# A nanobody against a helical repeat protein

A phenylalanine stood out on one of the target's helices, offering a broad aromatic face amid leucines, a second phenylalanine and a rim of charged side chains. The target was a tetratricopeptide repeat protein from Cytophagales, possibly a single domain of it, and the binder was a 118-residue nanobody. Nothing here was measured: all structures and effects on binding were computational predictions.

Target sequence: MNTERIKLLEKFIAEDPDDAFSRYALALELSNDDPNKAVTILLALIKDNPQYVPTYYQVGLLLLDQNRLEEAKIILEQGIKTARLQNEHKAATELKQLFEELD

Starting nanobody: QVKLEESGGGLVQAGGSLRLSCAASGRINSGMIFGWFRQTPGKERELVAAIRAEDGKTHYADSVKGRFTISRDNAKSTVYLQMNSLKPEDTAVYYCAADDVLRPLDYWGPGTQVTVSS

This is the structural model for those sequences.
Amino acid sequence: MNTERIKLLEKFIAEDPDDAFSRYALALELSNDDPNKAVTILLALIKDNPQYVPTYYQVGLLLLDQNRLEEAKIILEQGIKTARLQNEHKAATELKQLFEELD
Amino acid sequence: QVKLEESGGGLVQAGGSLRLSCAASGRINSGMIFGWFRQTPGKERELVAAIRAEDGKTHYADSVKGRFTISRDNAKSTVYLQMNSLKPEDTAVYYCAADDVLRPLDYWGPGTQVTVSS
């Protein structure tokens, strides 16, 4: 966990709470040391910016690592639909591959 | 790999100005944030200013807001800190940093001394 990186990201978020990039990057930084907080950040990001596709894969991975399979399926299905609607076909494929591993 | 080299530090009277430069060599990714940090002996390093490579969005510490300006020249791969209205409390070693926040990887320069005399 890099304290200076966290401080940088928190400053950008404080000045623009709609900054999806910085919120996503903060959750990535916390994923190993505080995975529950990372999940909280990413779920809030989905609520606030459902069109930010990178969020879905990352929270899906964290939920899978925590054995929260039904939550992961819901999130990954939403991510697949969102990525397809935005013509982000590589992202949609990666999300679908992760979704299929839950079976 | 990114290498960072600071220049432009030195001794200046209170109320004066300095411009710090940070030359970056290597590949600059869109996920990078460039920052200037400073540290006085016995204290933790503090963020002074930051600029995001992707869109040029900036952030400033409250203590320097309105006096310092961070900017980037993409053609020269250089980040600047224009420091105006300098105060003795701005005396510190100033570090340039580049943080590829999505990988993550960070890179730091060796630092440059700024001394503001009253």

Residues were numbered sequentially along each chain, not by an antibody scheme. A script chose the substitutions, all in the binder, and each trial was compared with the working design, the best so far.

## The binding loops and the helical face

Trial 1 combined Lys57→Arg, Leu105→Arg and Asp106→Ser, and the modelled interface deteriorated sharply. In CDR2, Lys57 had packed on target Phe12 and formed a salt bridge with Asp16. In CDR3, Leu105 had grazed target Arg5, and Asp106 had hydrogen-bonded to target Asn2. The variant had no reliable pose, so the damage could not be traced. The starting sequence remained the working design.

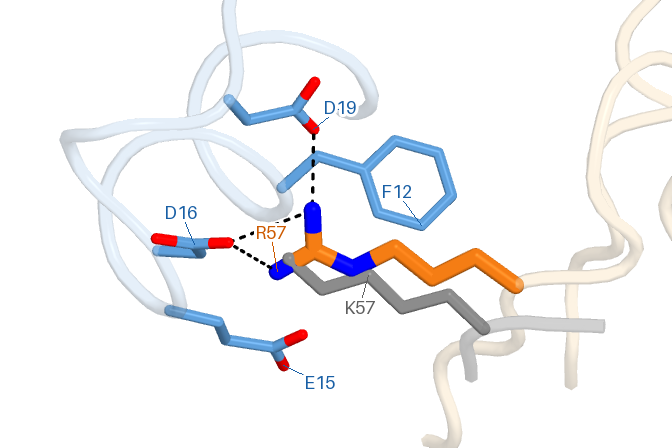
Lys57→Arg near target Phe12, Glu15, Asp16 and Asp19, with the old side chain gray, the new one orange and target residues blue. In every panel, a dashed line is a polar contact in that particular model; the text goes by what most predictions agree on, which may be fewer bonds.

Trial 2, Lys57→Leu with Leu102→Phe, also brought a large deterioration. Leucine could not replace the salt bridge to target Asp16, and phenylalanine may have been too bulky where CDR3's Leu102 had rested on target Phe21, Tyr24 and Ala25. The model could not place this variant with confidence, and it was dropped.

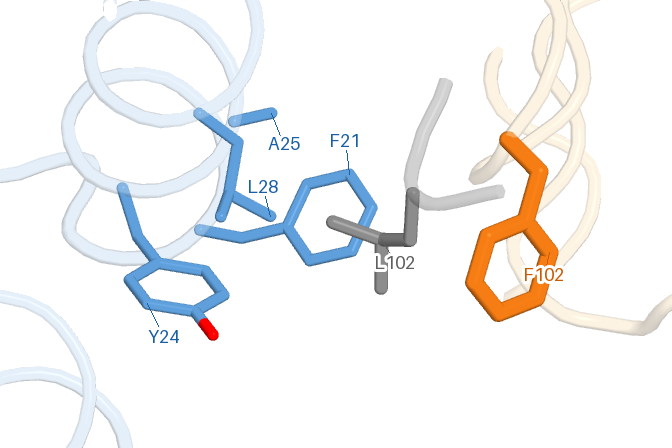
Leu102→Phe, with the variant laid onto the earlier pose, beside target Phe21, Tyr24, Ala25 and Leu28.

With Ile33→Met, His59→Glu and Pro104→Glu in trial 3, the modelled interface deteriorated and the pose became uncertain. Ile33 in CDR1 had covered target Leu8 and Phe12, and Pro104 in CDR3 had touched target Arg5. His59 in CDR2 had packed on target Lys11, Phe12 and Glu15, hydrogen-bonding to the last, which a glutamate might instead repel. None was kept.

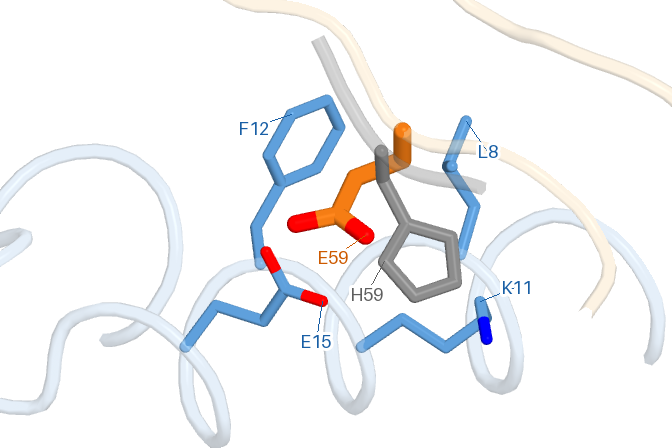
His59→Glu beside target Leu8, Lys11, Phe12 and Glu15.

Trial 4 introduced Gly31→Gln, Leu102→Val and Pro104→Ser, and the modelled interface again deteriorated. Gly31 in CDR1 had only brushed target Phe21. The shorter valine may have fallen short of target Phe21 and Tyr24, while serine offered target Arg5 less nonpolar surface than proline. No dependable pose emerged to test these ideas, and the variant was set aside.

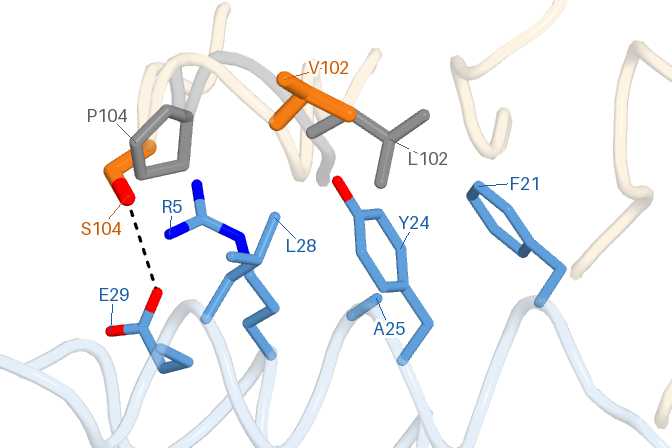
Leu102→Val and Pro104→Ser with target Arg5, Phe21, Tyr24, Ala25, Leu28 and Glu29.

Trial 5 paired Leu102→Trp with Leu105→Asp, and the deterioration was severe. An aspartate near target Arg5 was chemically reasonable, but the binder lost any well-defined placement. Since both larger and smaller replacements had now fared poorly, the surface at target Phe21 and Tyr24 may have suited leucine's particular shape. The working design stood.

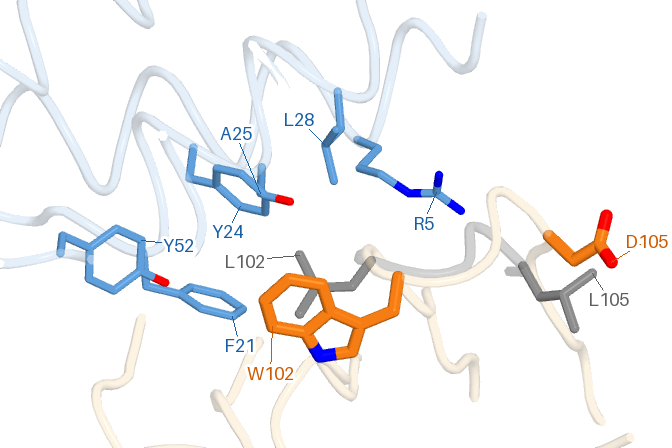
Leu102→Trp and Leu105→Asp with target Arg5, Phe21, Tyr24, Ala25, Leu28 and Tyr52.

In trial 6, Lys57→Arg, Asp100→Asn and Pro104→Leu improved the modelled interface. Where proline had touched only target Arg5, Leu104 also reached Leu28 and Glu29 and made a backbone hydrogen bond to Arg5. Arg57 kept the salt bridge to target Asp16 but lost the packing on Phe12, and CDR3 position 100 had no steady contact before or after. The binder's framework Arg45 gained a backbone hydrogen bond to target Lys7. Leucine's longer reach was a plausible cause, though not an isolated one, and all three were carried forward.

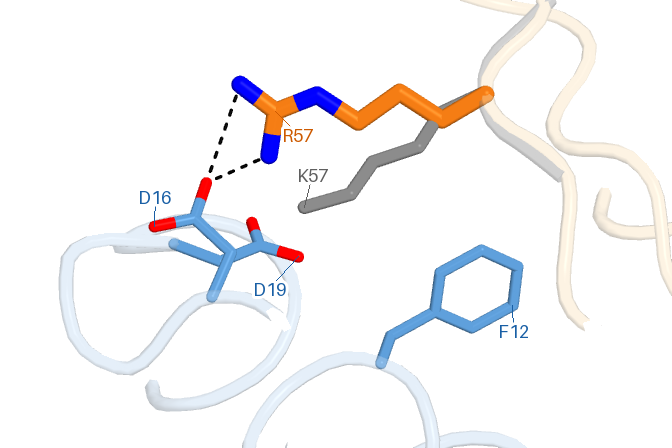
Lys57→Arg beside target Phe12, Asp16 and Asp19.

## Around the target's two phenylalanines

Trial 7 brought Gly31→Leu, Thr58→Phe and Leu102→Trp, and the modelled interface deteriorated greatly. Gly31 had lain at the edge of target Phe21, Thr58 in CDR2 at the edge of target Phe12 and Glu15, and Leu102 against target Phe21 and Tyr24. Added bulk may have spoiled the fit, but no trustworthy pose was found. All were discarded.

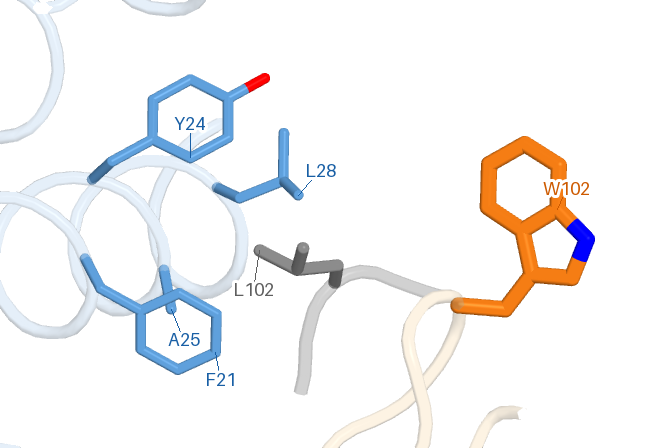
Leu102→Trp, with the variant overlaid on the earlier pose, near target Phe21, Tyr24, Ala25 and Leu28.

After Glu54→Ile and Leu105→Arg in trial 8, the modelled interface improved. Glu54 in CDR2 had scarcely met target Phe21, whereas isoleucine packed on it, and the binder's Ile33 now reached the ring too. Arg105, like the leucine before it, only skimmed target Arg5. Better nonpolar cover of Phe21 probably outweighed the contacts lost from binder Phe37 to target Leu8, binder Arg45 to target Lys7, and binder Leu102 to target Ala25. Both substitutions joined the working design.

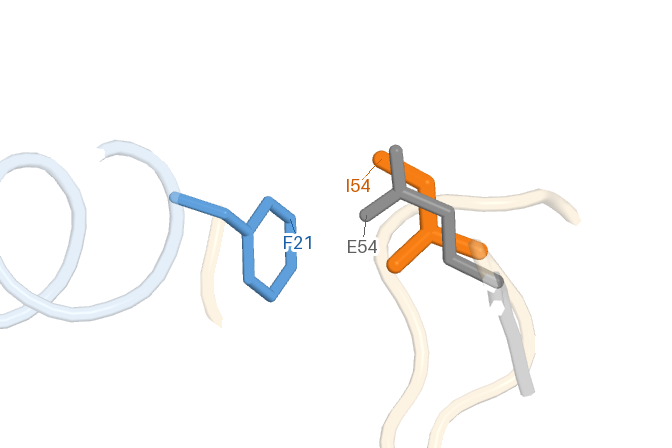
Glu54→Ile beside target Phe21.

Trial 9, Ala50→Met with Ile54→Asn, caused a steep deterioration and left the binding arrangement unresolved. Ala50 in CDR2 had sat against target Phe12, perhaps with no room for methionine, and asparagine put a polar amide where isoleucine had covered target Phe21. Neither was retained.

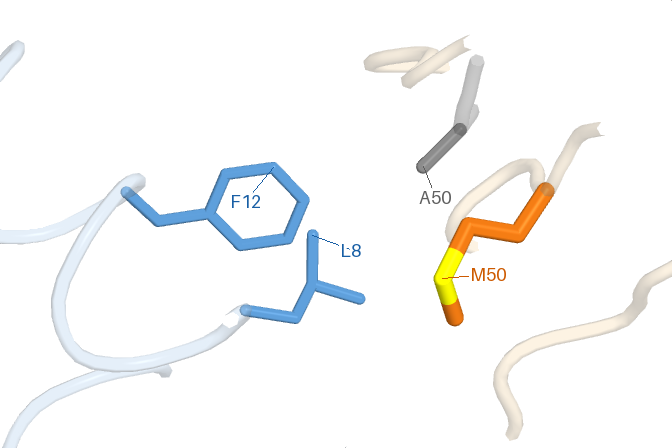
Ala50→Met beside target Leu8 and Phe12.

Trial 10 made Ile33→Ser, Arg57→Ser and Thr58→Ser, and the modelled interface deteriorated heavily. Ile33 had spanned target Leu8, Phe12 and Phe21. Arg57, by now back against target Phe12, had paired with Asp16, while Thr58 was peripheral. Small polar serines could probably supply neither the packing nor the charge pairing. The variant lacked a credible pose and was dropped.

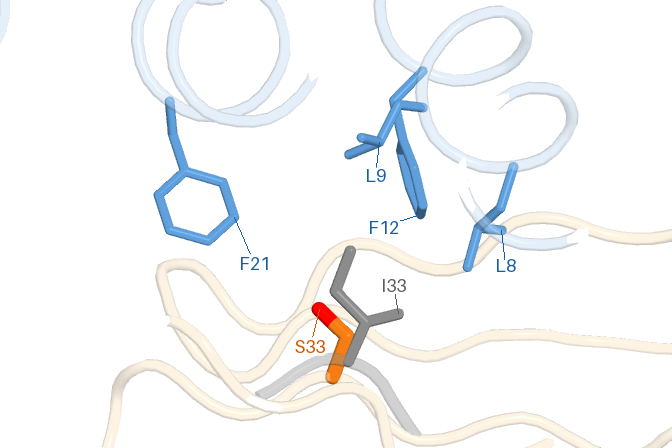
Ile33→Ser, with the variant superimposed on the earlier pose, among target Leu8, Leu9, Phe12 and Phe21.

Asn29→Thr, Ala53→Val and Arg57→Lys in trial 11 yielded an improvement in the modelled interface. The contacts did not explain it. Position 29 in CDR1 and position 53 in CDR2 made no steady contact with either side chain, and the restored lysine met target Phe12 and Asp16 just as arginine had. This became the working design.

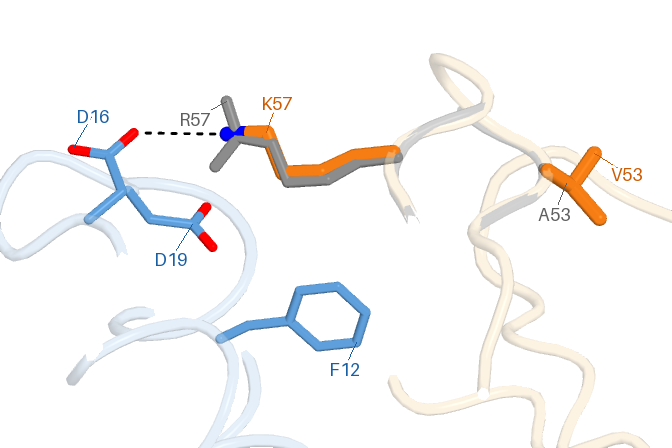
Arg57→Lys and Ala53→Val near target Phe12, Asp16 and Asp19.

## The nonpolar centre and its charged rim

Trial 12 combined His59→Val, Val101→Gln and Leu104→Arg, and the modelled interface deteriorated markedly. Val59 kept histidine's packing but lost the hydrogen bond to target Glu15. In CDR3, Gln101 retained target Arg5, Leu9 and Phe21 but lost Ala25, while Arg104 exchanged packing on target Leu28 for a hydrogen bond to its backbone. The binder's framework gained contacts with target Lys7, Leu8 and Lys11, yet its Ile33, Arg52 and Ile54 all came away from target Phe21. Uncovering that ring may have been the main cost. The variant was not kept.

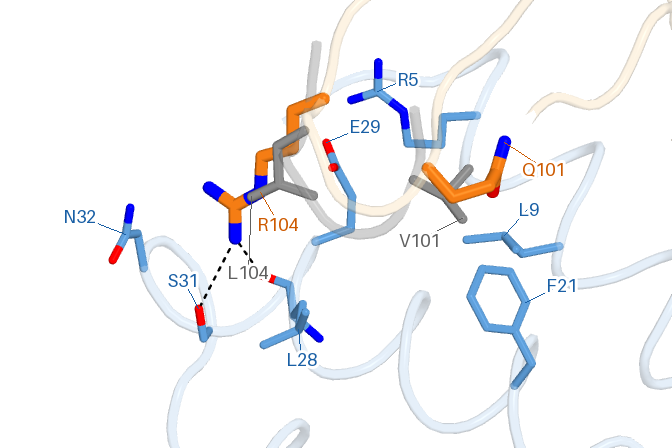
Val101→Gln and Leu104→Arg with target Arg5, Leu9, Phe21, Leu28, Glu29, Ser31 and Asn32.

With Arg52→Leu, Ile54→Gln and Val101→Tyr, trial 13 produced another large deterioration. Arg52 in CDR2 had packed on both target phenylalanines, formed a salt bridge with Asp19 and hydrogen-bonded to Ser22, and leucine could make neither polar link. Glutamine added polarity beside target Phe21, and tyrosine may have overfilled valine's place by target Leu9 and Ala25. The pose was too uncertain to separate these effects, and the working design stayed.

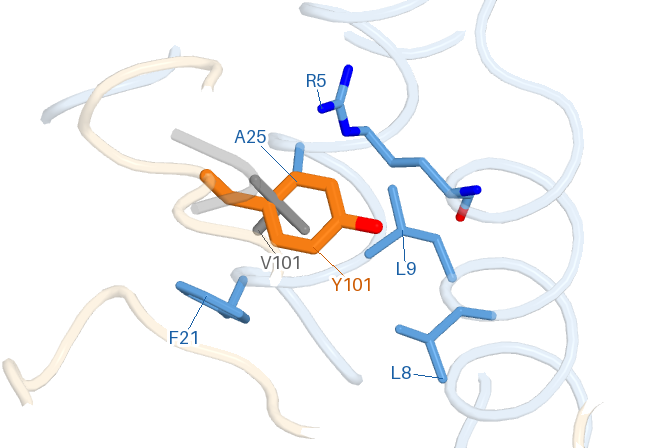
Val101→Tyr, with the variant laid onto the earlier pose, among target Arg5, Leu8, Leu9, Phe21 and Ala25.

In trial 14, His59→Asn, Asp99→Phe and Asp106→Ile made the modelled interface deteriorate drastically, with no convincing pose. The CDR3 substitutions removed the carboxylates that had formed a salt bridge with target Arg5 and a hydrogen bond with Asn2. Asparagine, though polar, may not have matched histidine's fit against target Lys11, Phe12 and Glu15. None was carried forward.

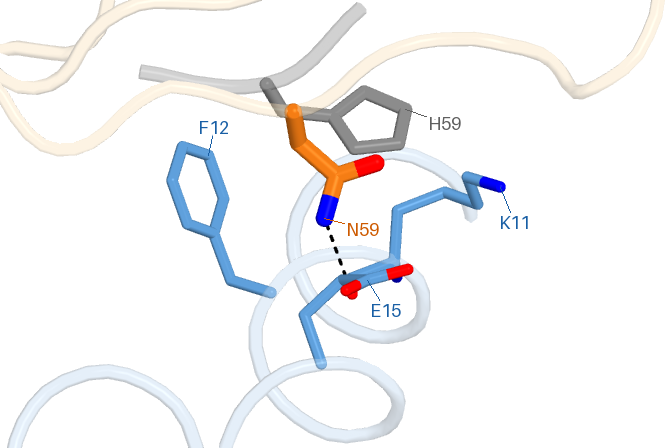
His59→Asn beside target Lys11, Phe12 and Glu15.

Trial 15 tried Ile33→Ala, Leu102→Tyr and Asp106→Arg, and a large deterioration followed. Alanine offered little to target Leu8, Phe12 and Phe21, tyrosine changed the shape presented to target Phe21 and Tyr24, and arginine reversed the charge beside target Asn2. Any of these might account for the loss of a clear pose, and all were dropped.

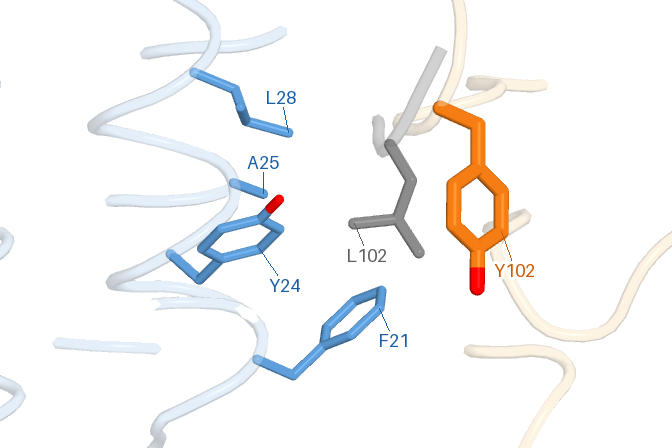
Leu102→Tyr, with the variant overlaid on the earlier pose, beside target Phe21, Tyr24, Ala25 and Leu28.

Under Ile54→Thr, Thr58→Asp and Leu102→Gly in trial 16, the modelled interface deteriorated substantially. The changes at 54 and 102 stripped away nonpolar surface that had covered target Phe21, and aspartate brought a negative charge near target Glu15. Both effects were plausible causes, but the binder could not be reliably positioned. The working design was unchanged.

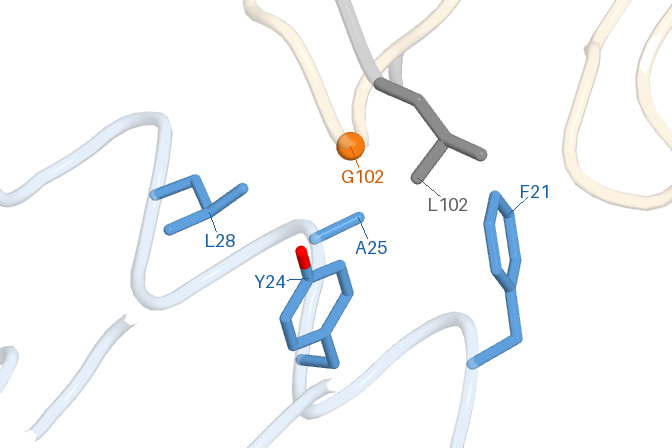
Leu102→Gly beside target Phe21, Tyr24, Ala25 and Leu28.

Trial 17 paired Ile33→Leu with Asp99→Glu, and the modelled interface deteriorated sharply. Leu33 still packed on both target phenylalanines but lost Leu8. Glu99 preserved the packing and salt bridge with target Arg5, yet the binder's Leu104 no longer packed on that arginine. Branching and length apparently mattered even when the chemistry was conserved. Neither substitution was kept.

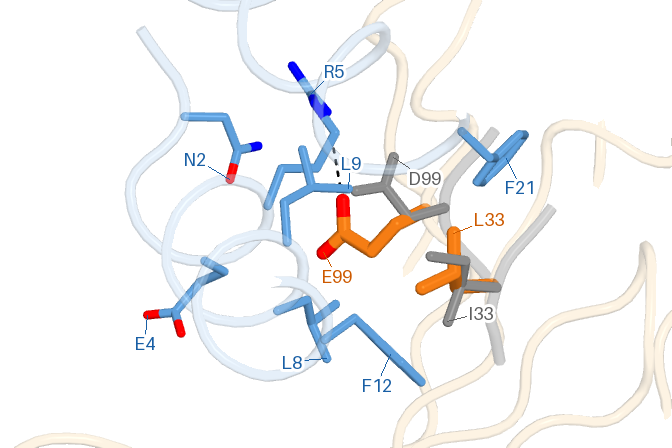
Ile33→Leu and Asp99→Glu with target Asn2, Glu4, Arg5, Leu8, Leu9, Phe12 and Phe21.

## The interface as a whole

The best design came from trial 11. It differed from the start by Asn29→Thr, Ala53→Val, Glu54→Ile, Asp100→Asn, Pro104→Leu and Leu105→Arg, and its modelled interface was greatly improved and confidently predicted.

Final nanobody: QVKLEESGGGLVQAGGSLRLSCAASGRITSGMIFGWFRQTPGKERELVAAIRVIDGKTHYADSVKGRFTISRDNAKSTVYLQMNSLKPEDTAVYYCAADNVLRLRDYWGPGTQVTVSS

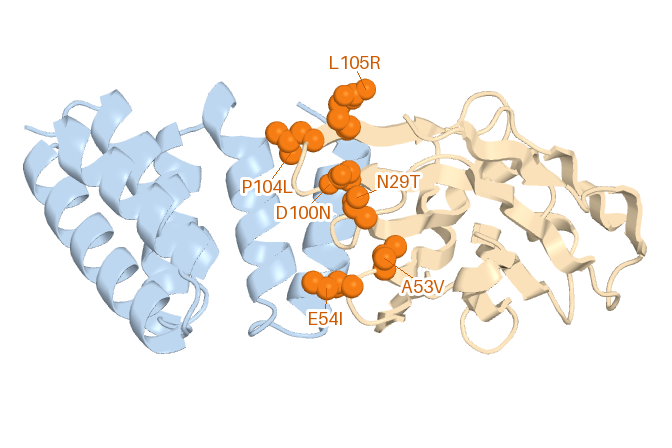
The final complex, with the target pale blue, the binder pale orange and side chains that differ from the start as orange spheres.

The predictions favored closely fitted aliphatic side chains over the target's nonpolar centre. The binder's Ile33, Ile54, Val101 and Leu102 surrounded target Phe21, its Ala50 sat against target Phe12, and its Leu104 reached target Arg5, Leu28 and Glu29.

At the rim, they favored complementary polar groups: binder Arg52 for target Asp19 and Ser22, lysine or arginine at 57 for target Asp16, His59 for target Glu15, Asp99 for target Arg5, and Asp106 for target Asn2. The framework contributed too, with Phe37, Arg45 and Trp108 meeting target Glu4, Glu44 pairing with target Lys7, and Leu47 covering target Leu8.

Because substitutions always came in groups, no position's preference was established alone. Still, the predictions argued against replacing the binder's Ile33, His59 or Leu102, removing its charged partners for the rim, or surrounding target Phe21 with polar or bulky aromatic side chains in place of fitted aliphatic ones.